The target is a DUF503 domain-containing protein from a Chloroflexota bacterium. Its binding site spans an acidic helix face, a neighboring strand and nearby loops, and the binder is a nanobody.

Target sequence: MVVGTCELIFQLPENHSLKGKRQVSRSIVQQIRNRFNVSVAEVAALDRWQILSIGVTCATNDSRHANEVMSKVVDFAEDHNGGAVLHQHHIEILST

Starting nanobody: QVQLVESGGGLVQPGGSLRLSCVASGFTFSRRSMNWFRQAPGKEREFVAGVEGRSGYTYYADSVKGRFTVSRDDAKNTVYLQMNSLKPEDTGVYYCKRYDRDRGVSLWGQGTQVTVSS

Residues are numbered sequentially along each chain, not by an antibody scheme. Every edit is to the nanobody, and all structures and binding effects here come from computation rather than measurement.

## Variant 1: R32Y, G104P

R32 in CDR1 forms a salt bridge with the target's E78, and G104 in CDR3 pairs backbone to backbone with the target's H89. With both edits in place, predicted binding is weaker than for the starting design. No reliable pose emerges. Proline lacks the backbone NH used in strand pairing, though the lost salt bridge could also matter.

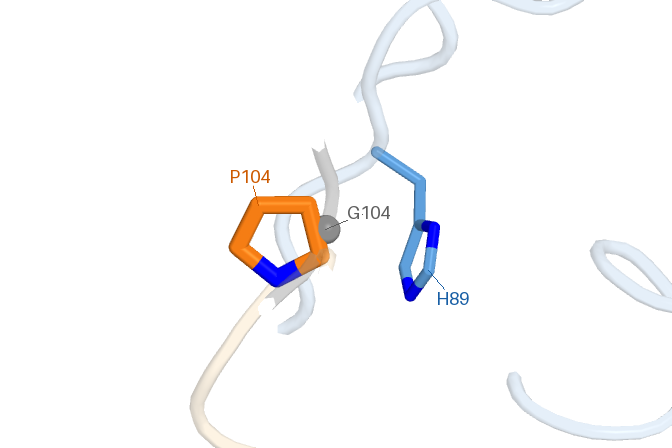
G104P beside the target's H89, with the old side chain gray, the new one orange and target residues blue. The close-ups each come from a single predicted structure, whose polar contacts are dashed; the description keeps to bonds found in a majority of the models.

## Variant 2: Y57R, Y99N, R101H

Y57 in CDR2 rests on the target's N81. In CDR3, Y99 lies across the target's E78 and L86 through H89, while R101 forms salt bridges with its D75 and E78. The predicted annotation is affinity-reducing. The complex cannot be placed with confidence, plausibly because packing and charge pairing are lost together.

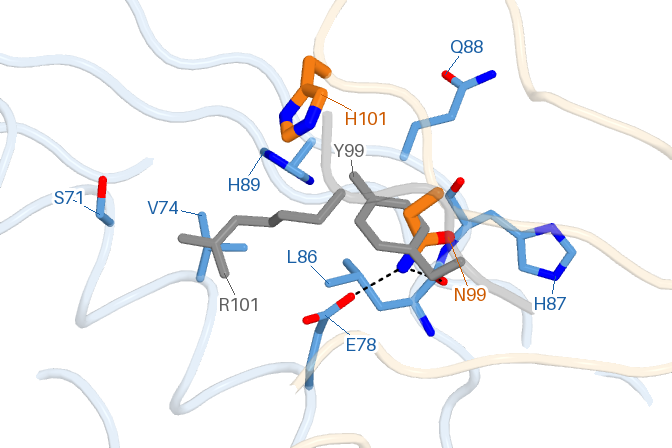
Y99N and R101H near the target's S71, V74, E78 and L86 through H89.

## Variant 3: R54N, Y99N, V105L

R54 in CDR2 forms a salt bridge with the target's D79, Y99 covers its helix and strand, and V105 grazes its H87 and Q88. The likely effect is that binding gets weaker. The pose is uncertain, but small, polar asparagine seems a poor substitute for Y99's broad packing surface.

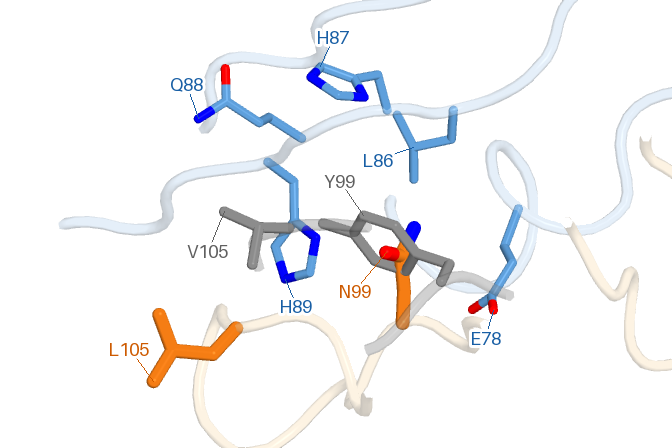
Y99N and V105L near the target's E78 and L86 through H89.

## Variant 4: N35L, R54Y

N35 in CDR1 only brushes the target's V85, and R54 pairs with its D79. With these edits, predicted binding is about the same as for the best design so far, so they are not kept. L35 packs against V85, Y54 leans on D79, and the binder's R101 adds packing against E78. The salt bridge may be dispensable, or the new packing may offset its loss.

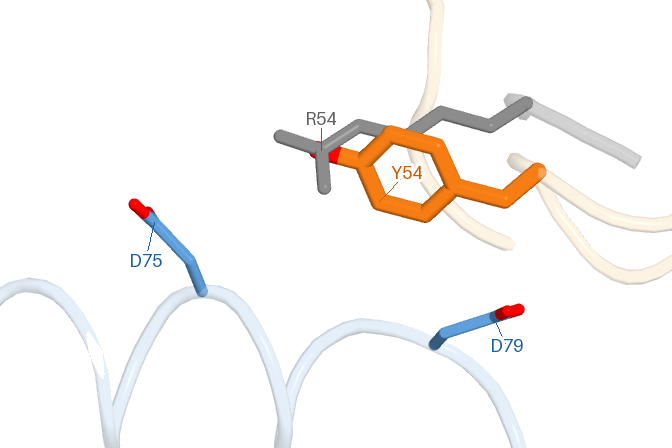
R54Y beside the target's D75 and D79.

## Variant 5: R32N, S106T

R32 pairs with the target's E78, and S106 in CDR3 hydrogen-bonds to the backbone and side chain of its H87. This pair is predicted to be affinity-reducing. No dependable pose results. Threonine keeps the hydroxyl, but its methyl might crowd the strand, and R32N could equally be responsible.

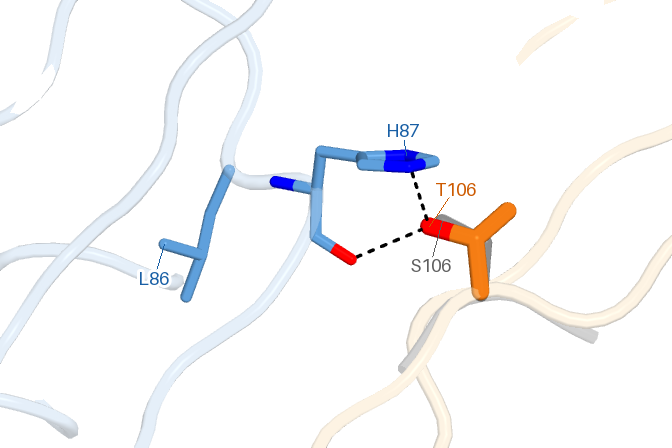
S106T beside the target's L86 and H87.

## Variant 6: R32Y, K97V

R32 again gives up its salt bridge with the target's E78, while K97 in CDR3 lightly contacts the target's Q11 and V85 through H87. Binding is expected to weaken, and the model finds no convincing arrangement. Both edits remove positive charge, which may be unhelpful near an acidic site.

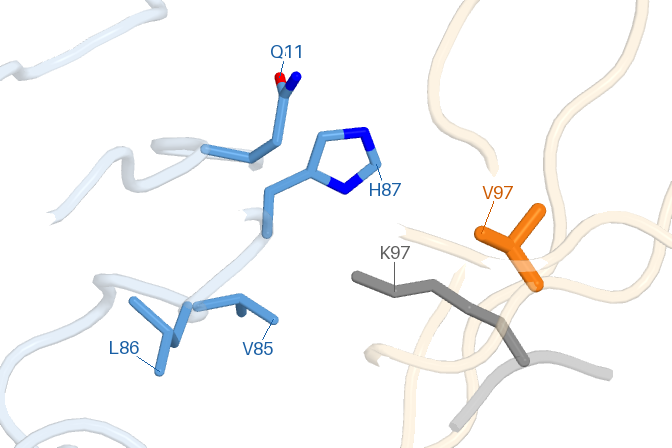
K97V near the target's Q11, V85, L86 and H87.

## Variant 7: R54G, Y99T

R54 meets the target's D79, and Y99 spans its E78 and the adjacent strand. With both shortened, predicted binding is weaker than for the best design so far. The pose is unresolved, and glycine and threonine probably leave too little surface to pack with.

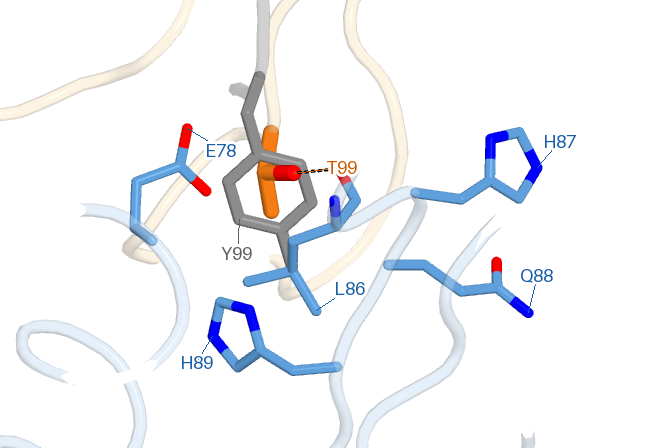
Y99T near the target's E78 and L86 through H89.

## Variant 8: S33D, Y57F

S33 in CDR1 sits at the edge of the target's E78, and Y57 rests on its N81. The computed verdict is affinity-reducing, with no trustworthy pose. Aspartate near the target's E78 and D79 could be repelled, although the loss of Y57's hydroxyl is not tested separately.

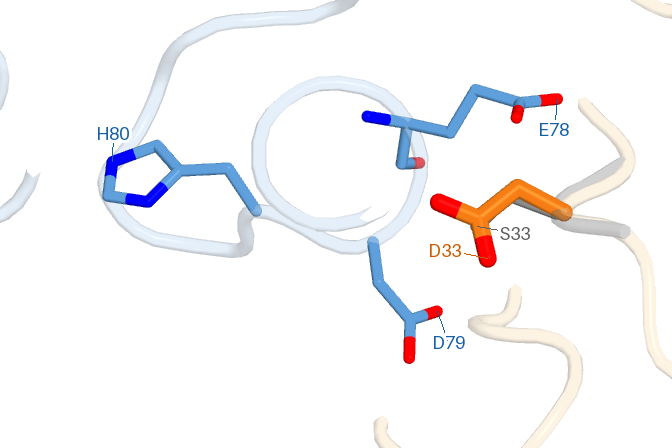
S33D near the target's E78, D79 and H80, with the variant laid onto the earlier design's pose.

## Variant 9: Y59A, Y99G, G104A

Y59 in CDR2 skims the target's V85, Y99 covers its E78 and strand, and G104 pairs with its H89. The likely effect is weaker binding. The model cannot settle on a complex, perhaps because two large rings disappear at once.

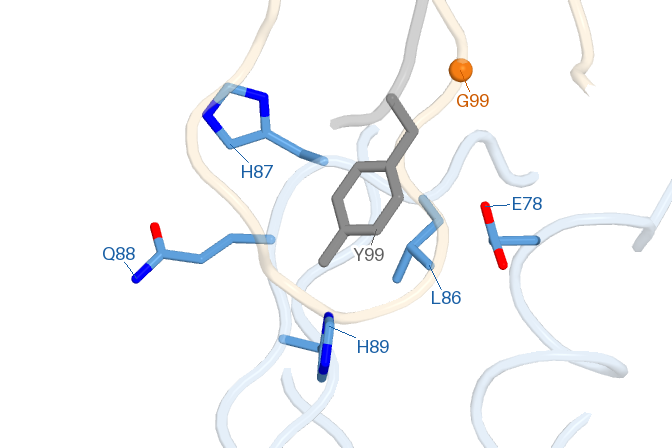
Y99G near the target's E78 and L86 through H89, with the variant laid onto the earlier design's pose.

## Variant 10: R54E, Y59V, G104D

R54 pairs with the target's D79, Y59 grazes its V85, and G104 bonds to the backbone of its H89. With these edits in place, binding is predicted to weaken. The pose is unreliable, but turning a salt bridge into a meeting of like charges is a plausible cause.

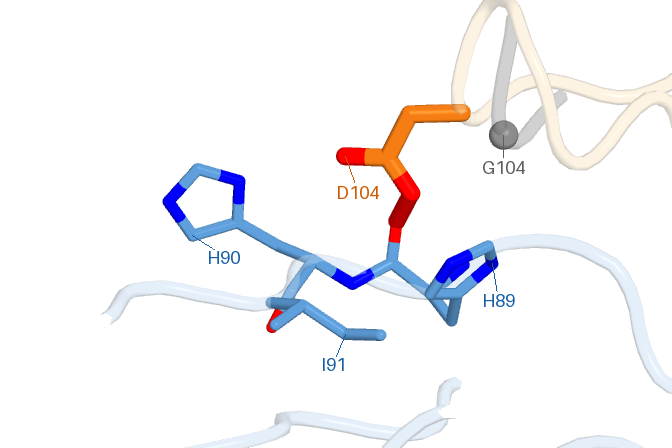
G104D near the target's H89, H90 and I91.

## Variant 11: G104A, S106Y

G104 and S106 fasten CDR3 to the target's strand at H89 and H87, respectively. The predicted annotation is affinity-reducing. No clear binding mode appears, and tyrosine may be too bulky to reproduce serine's short-range hydrogen bonds.

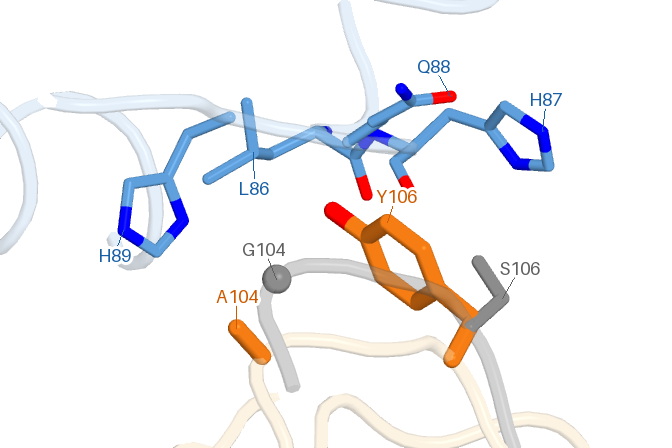
S106Y and G104A along the target's L86 through H89, with the variant laid onto the earlier design's pose.

## Variant 12: G104E, S106Y

The same two links to the target's H89 and H87 are edited, now with glutamate at 104. Binding likely gets weaker, and the pose is again in doubt. S106Y is the shared suspect, though position 104 changes both times.

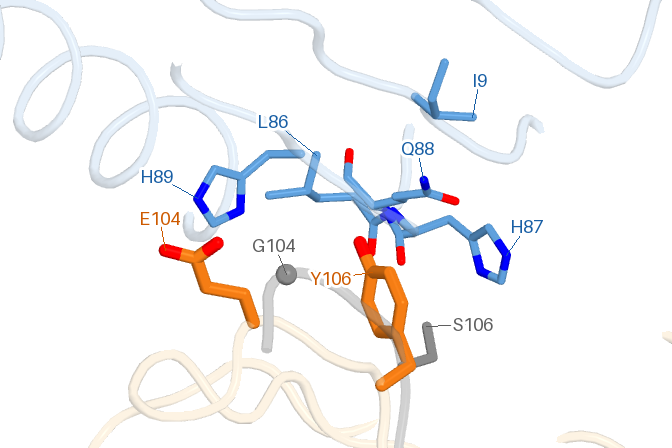
S106Y and G104E near the target's I9 and L86 through H89, with the variant laid onto the earlier design's pose.

## Variant 13: Y99N, R101Y

Y99 packs between the target's helix and strand, and R101 engages its S71, V74, D75 and E78. With both replaced, predicted binding is weaker than for the best design so far, still the starting nanobody. No credible pose forms. Tyrosine cannot supply R101's salt bridges, and Y99N again shrinks the packing surface.

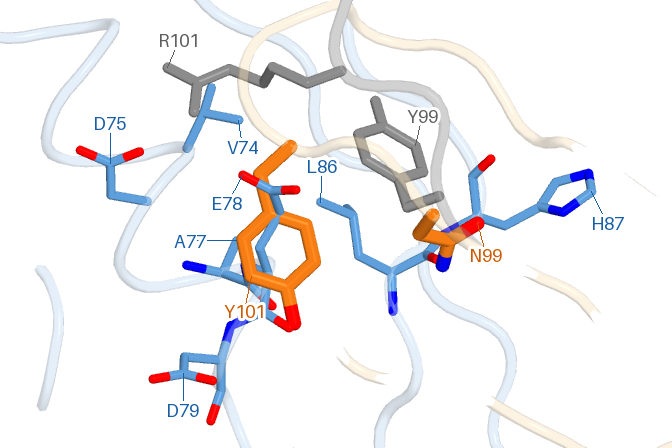
Y99N and R101Y near the target's V74, D75, E78, L86 and H87, with the variant laid onto the earlier design's pose.

## Variant 14: R54W, V105Q

R54 forms its salt bridge with the target's D79, and V105 brushes the target's H87 and Q88. The pair is predicted to be strongly affinity-enhancing, and this becomes the best design so far.

W54 packs against the target's H80 and makes a backbone hydrogen bond with D79, while Q105 only grazes H87. The binder's S33 gains hydrogen bonds to E78 and D79, although R101, G104 and S106 lose bonds to the target's backbone. A closer fit at the helix end may explain the gain, but neither edit can be credited alone.

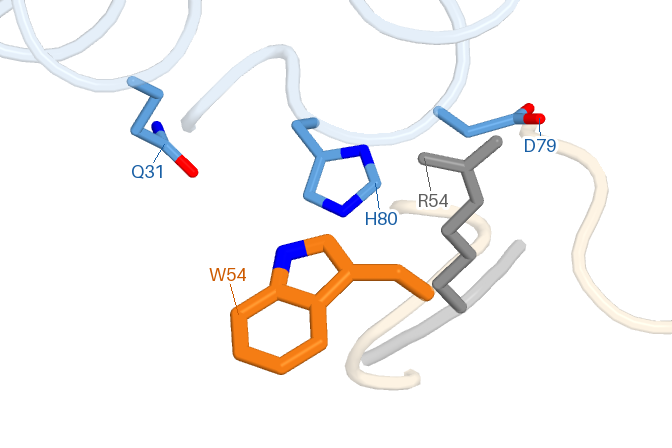
R54W near the target's Q31, D79 and H80, with the old binder laid onto the new pose.

## Variant 15: R32G, Y99L

R32 now pairs with the target's D79. Y99 packs against the target's V74, E78 and L86 through H89, with hydrogen bonds to E78 and H89. The likely effect is that binding gets stronger, and both edits are carried forward.

G32 hardly reaches E78, and L99 keeps only packing against E78, L86 and H89. The binder's F37 shifts from the target's V85 to Q11 and H87, and its E52 gains contact with D79. Smaller residues may let the surfaces settle together, with leucine retaining hydrophobic bulk that asparagine, threonine and glycine lack.

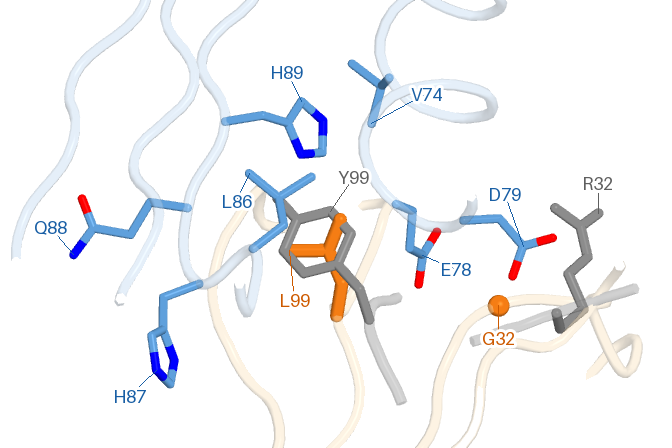
Y99L and R32G near the target's V74, E78, D79 and L86 through H89.

## Variant 16: L99Y, G104N

L99 packs against the target's E78, L86 and H89, and G104 is once more paired with H89's backbone. With these edits in place, predicted binding is far weaker than for the best design so far. The pose becomes uncertain. Tyrosine was accommodated earlier, so either the adjusted interface no longer suits it or asparagine disturbs the strand pairing.

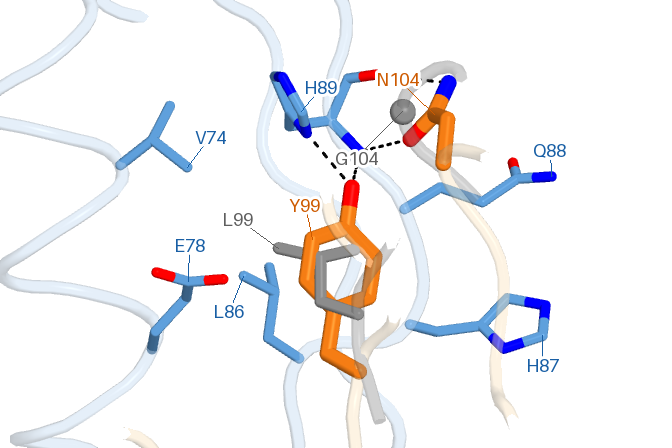
L99Y and G104N near the target's V74, E78 and L86 through H89.

## Variant 17: W54R, K97R, G104S

W54 contacts the target's D79, K97 lies against its V85 and H87 and bonds to L86's backbone, and G104 pairs with its H89. The predicted annotation is affinity-enhancing, and all three edits are kept.

R54 retains the packing and backbone bond to D79, so tryptophan is not essential here. R97 keeps the V85 and L86 contacts. S104 preserves the pairing with H89 and adds packing against it, and the binder's S33 gains hydrogen bonds to the target's E78 and N81. These additions may outweigh the backbone bonds lost by the binder's G53 and S106.

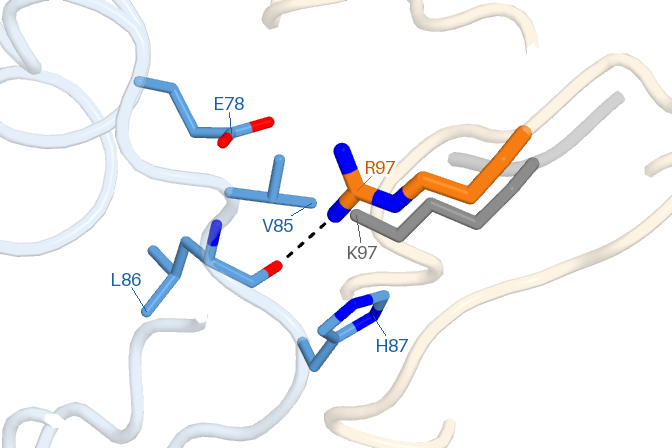
K97R near the target's E78, V85, L86 and H87.

## Variant 18: R31A, E52D, L99F

R31 in CDR1 grazes the target's D79. E52 in CDR2 packs against its D79 and N81 and bonds to the backbone of N81 and G82, while L99 rests on its E78, L86 and H89. Binding is expected to get much weaker, so the edits are dropped.

A31 still grazes D79, but the shorter D52 loses the loop hydrogen bonds. F99 touches more of the strand, yet the binder's S104 loses its pairing with H89 and R101 a bond to S71. Extra ring contact apparently does not make up for these losses.

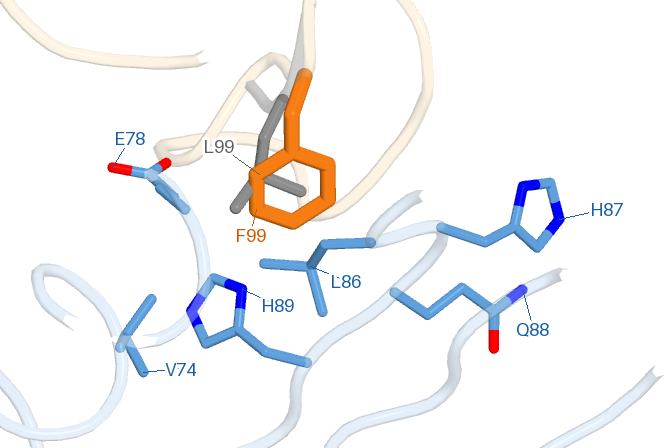
L99F near the target's V74, E78 and L86 through H89.

## What this target wants

The best design overall is variant 17, which carries R32G, K97R, Y99L, G104S and V105Q, with arginine restored at 54. It has a confidently modelled interface and is predicted to bind far better than the start.

Final nanobody: QVQLVESGGGLVQPGGSLRLSCVASGFTFSRGSMNWFRQAPGKEREFVAGVEGRSGYTYYADSVKGRFTVSRDDAKNTVYLQMNSLKPEDTGVYYCRRLDRDRSQSLWGQGTQVTVSS

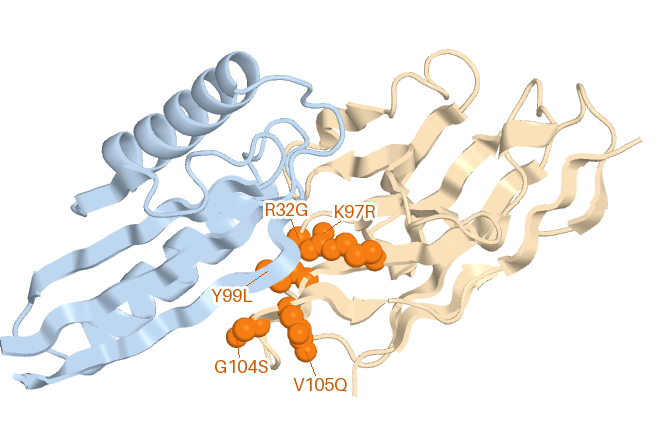
The whole final complex, with the target pale blue, the binder pale orange and side chains that differ from the start as orange spheres.

The predictions favor a CDR3 that pairs with the target's strand, using small serines at 104 and 106 against H89 and H87. Arginine at 97 reaches the target's L86 backbone, leucine at 99 packs between helix and strand, and arginine at 101 meets the target's S71 and D75.

Around the helix end, they favor glycine at 32, serine at 33 bonding to the target's E78 and N81, and a large residue at 54 against D79. Glutamate at 52 is long enough to reach the target's N81 and G82 backbone. The binder's F37, F47 and W108 add aromatic packing against the target's V85, P13 and H87.

The predictions argue against small polar residues or glycine at 99, or a ring there once the interface has adjusted to leucine. They also disfavor bulk at 106, proline at 104, losing R101, and new acidic residues at 33, 54 or 104. Every edit came with others, so these preferences remain inferences.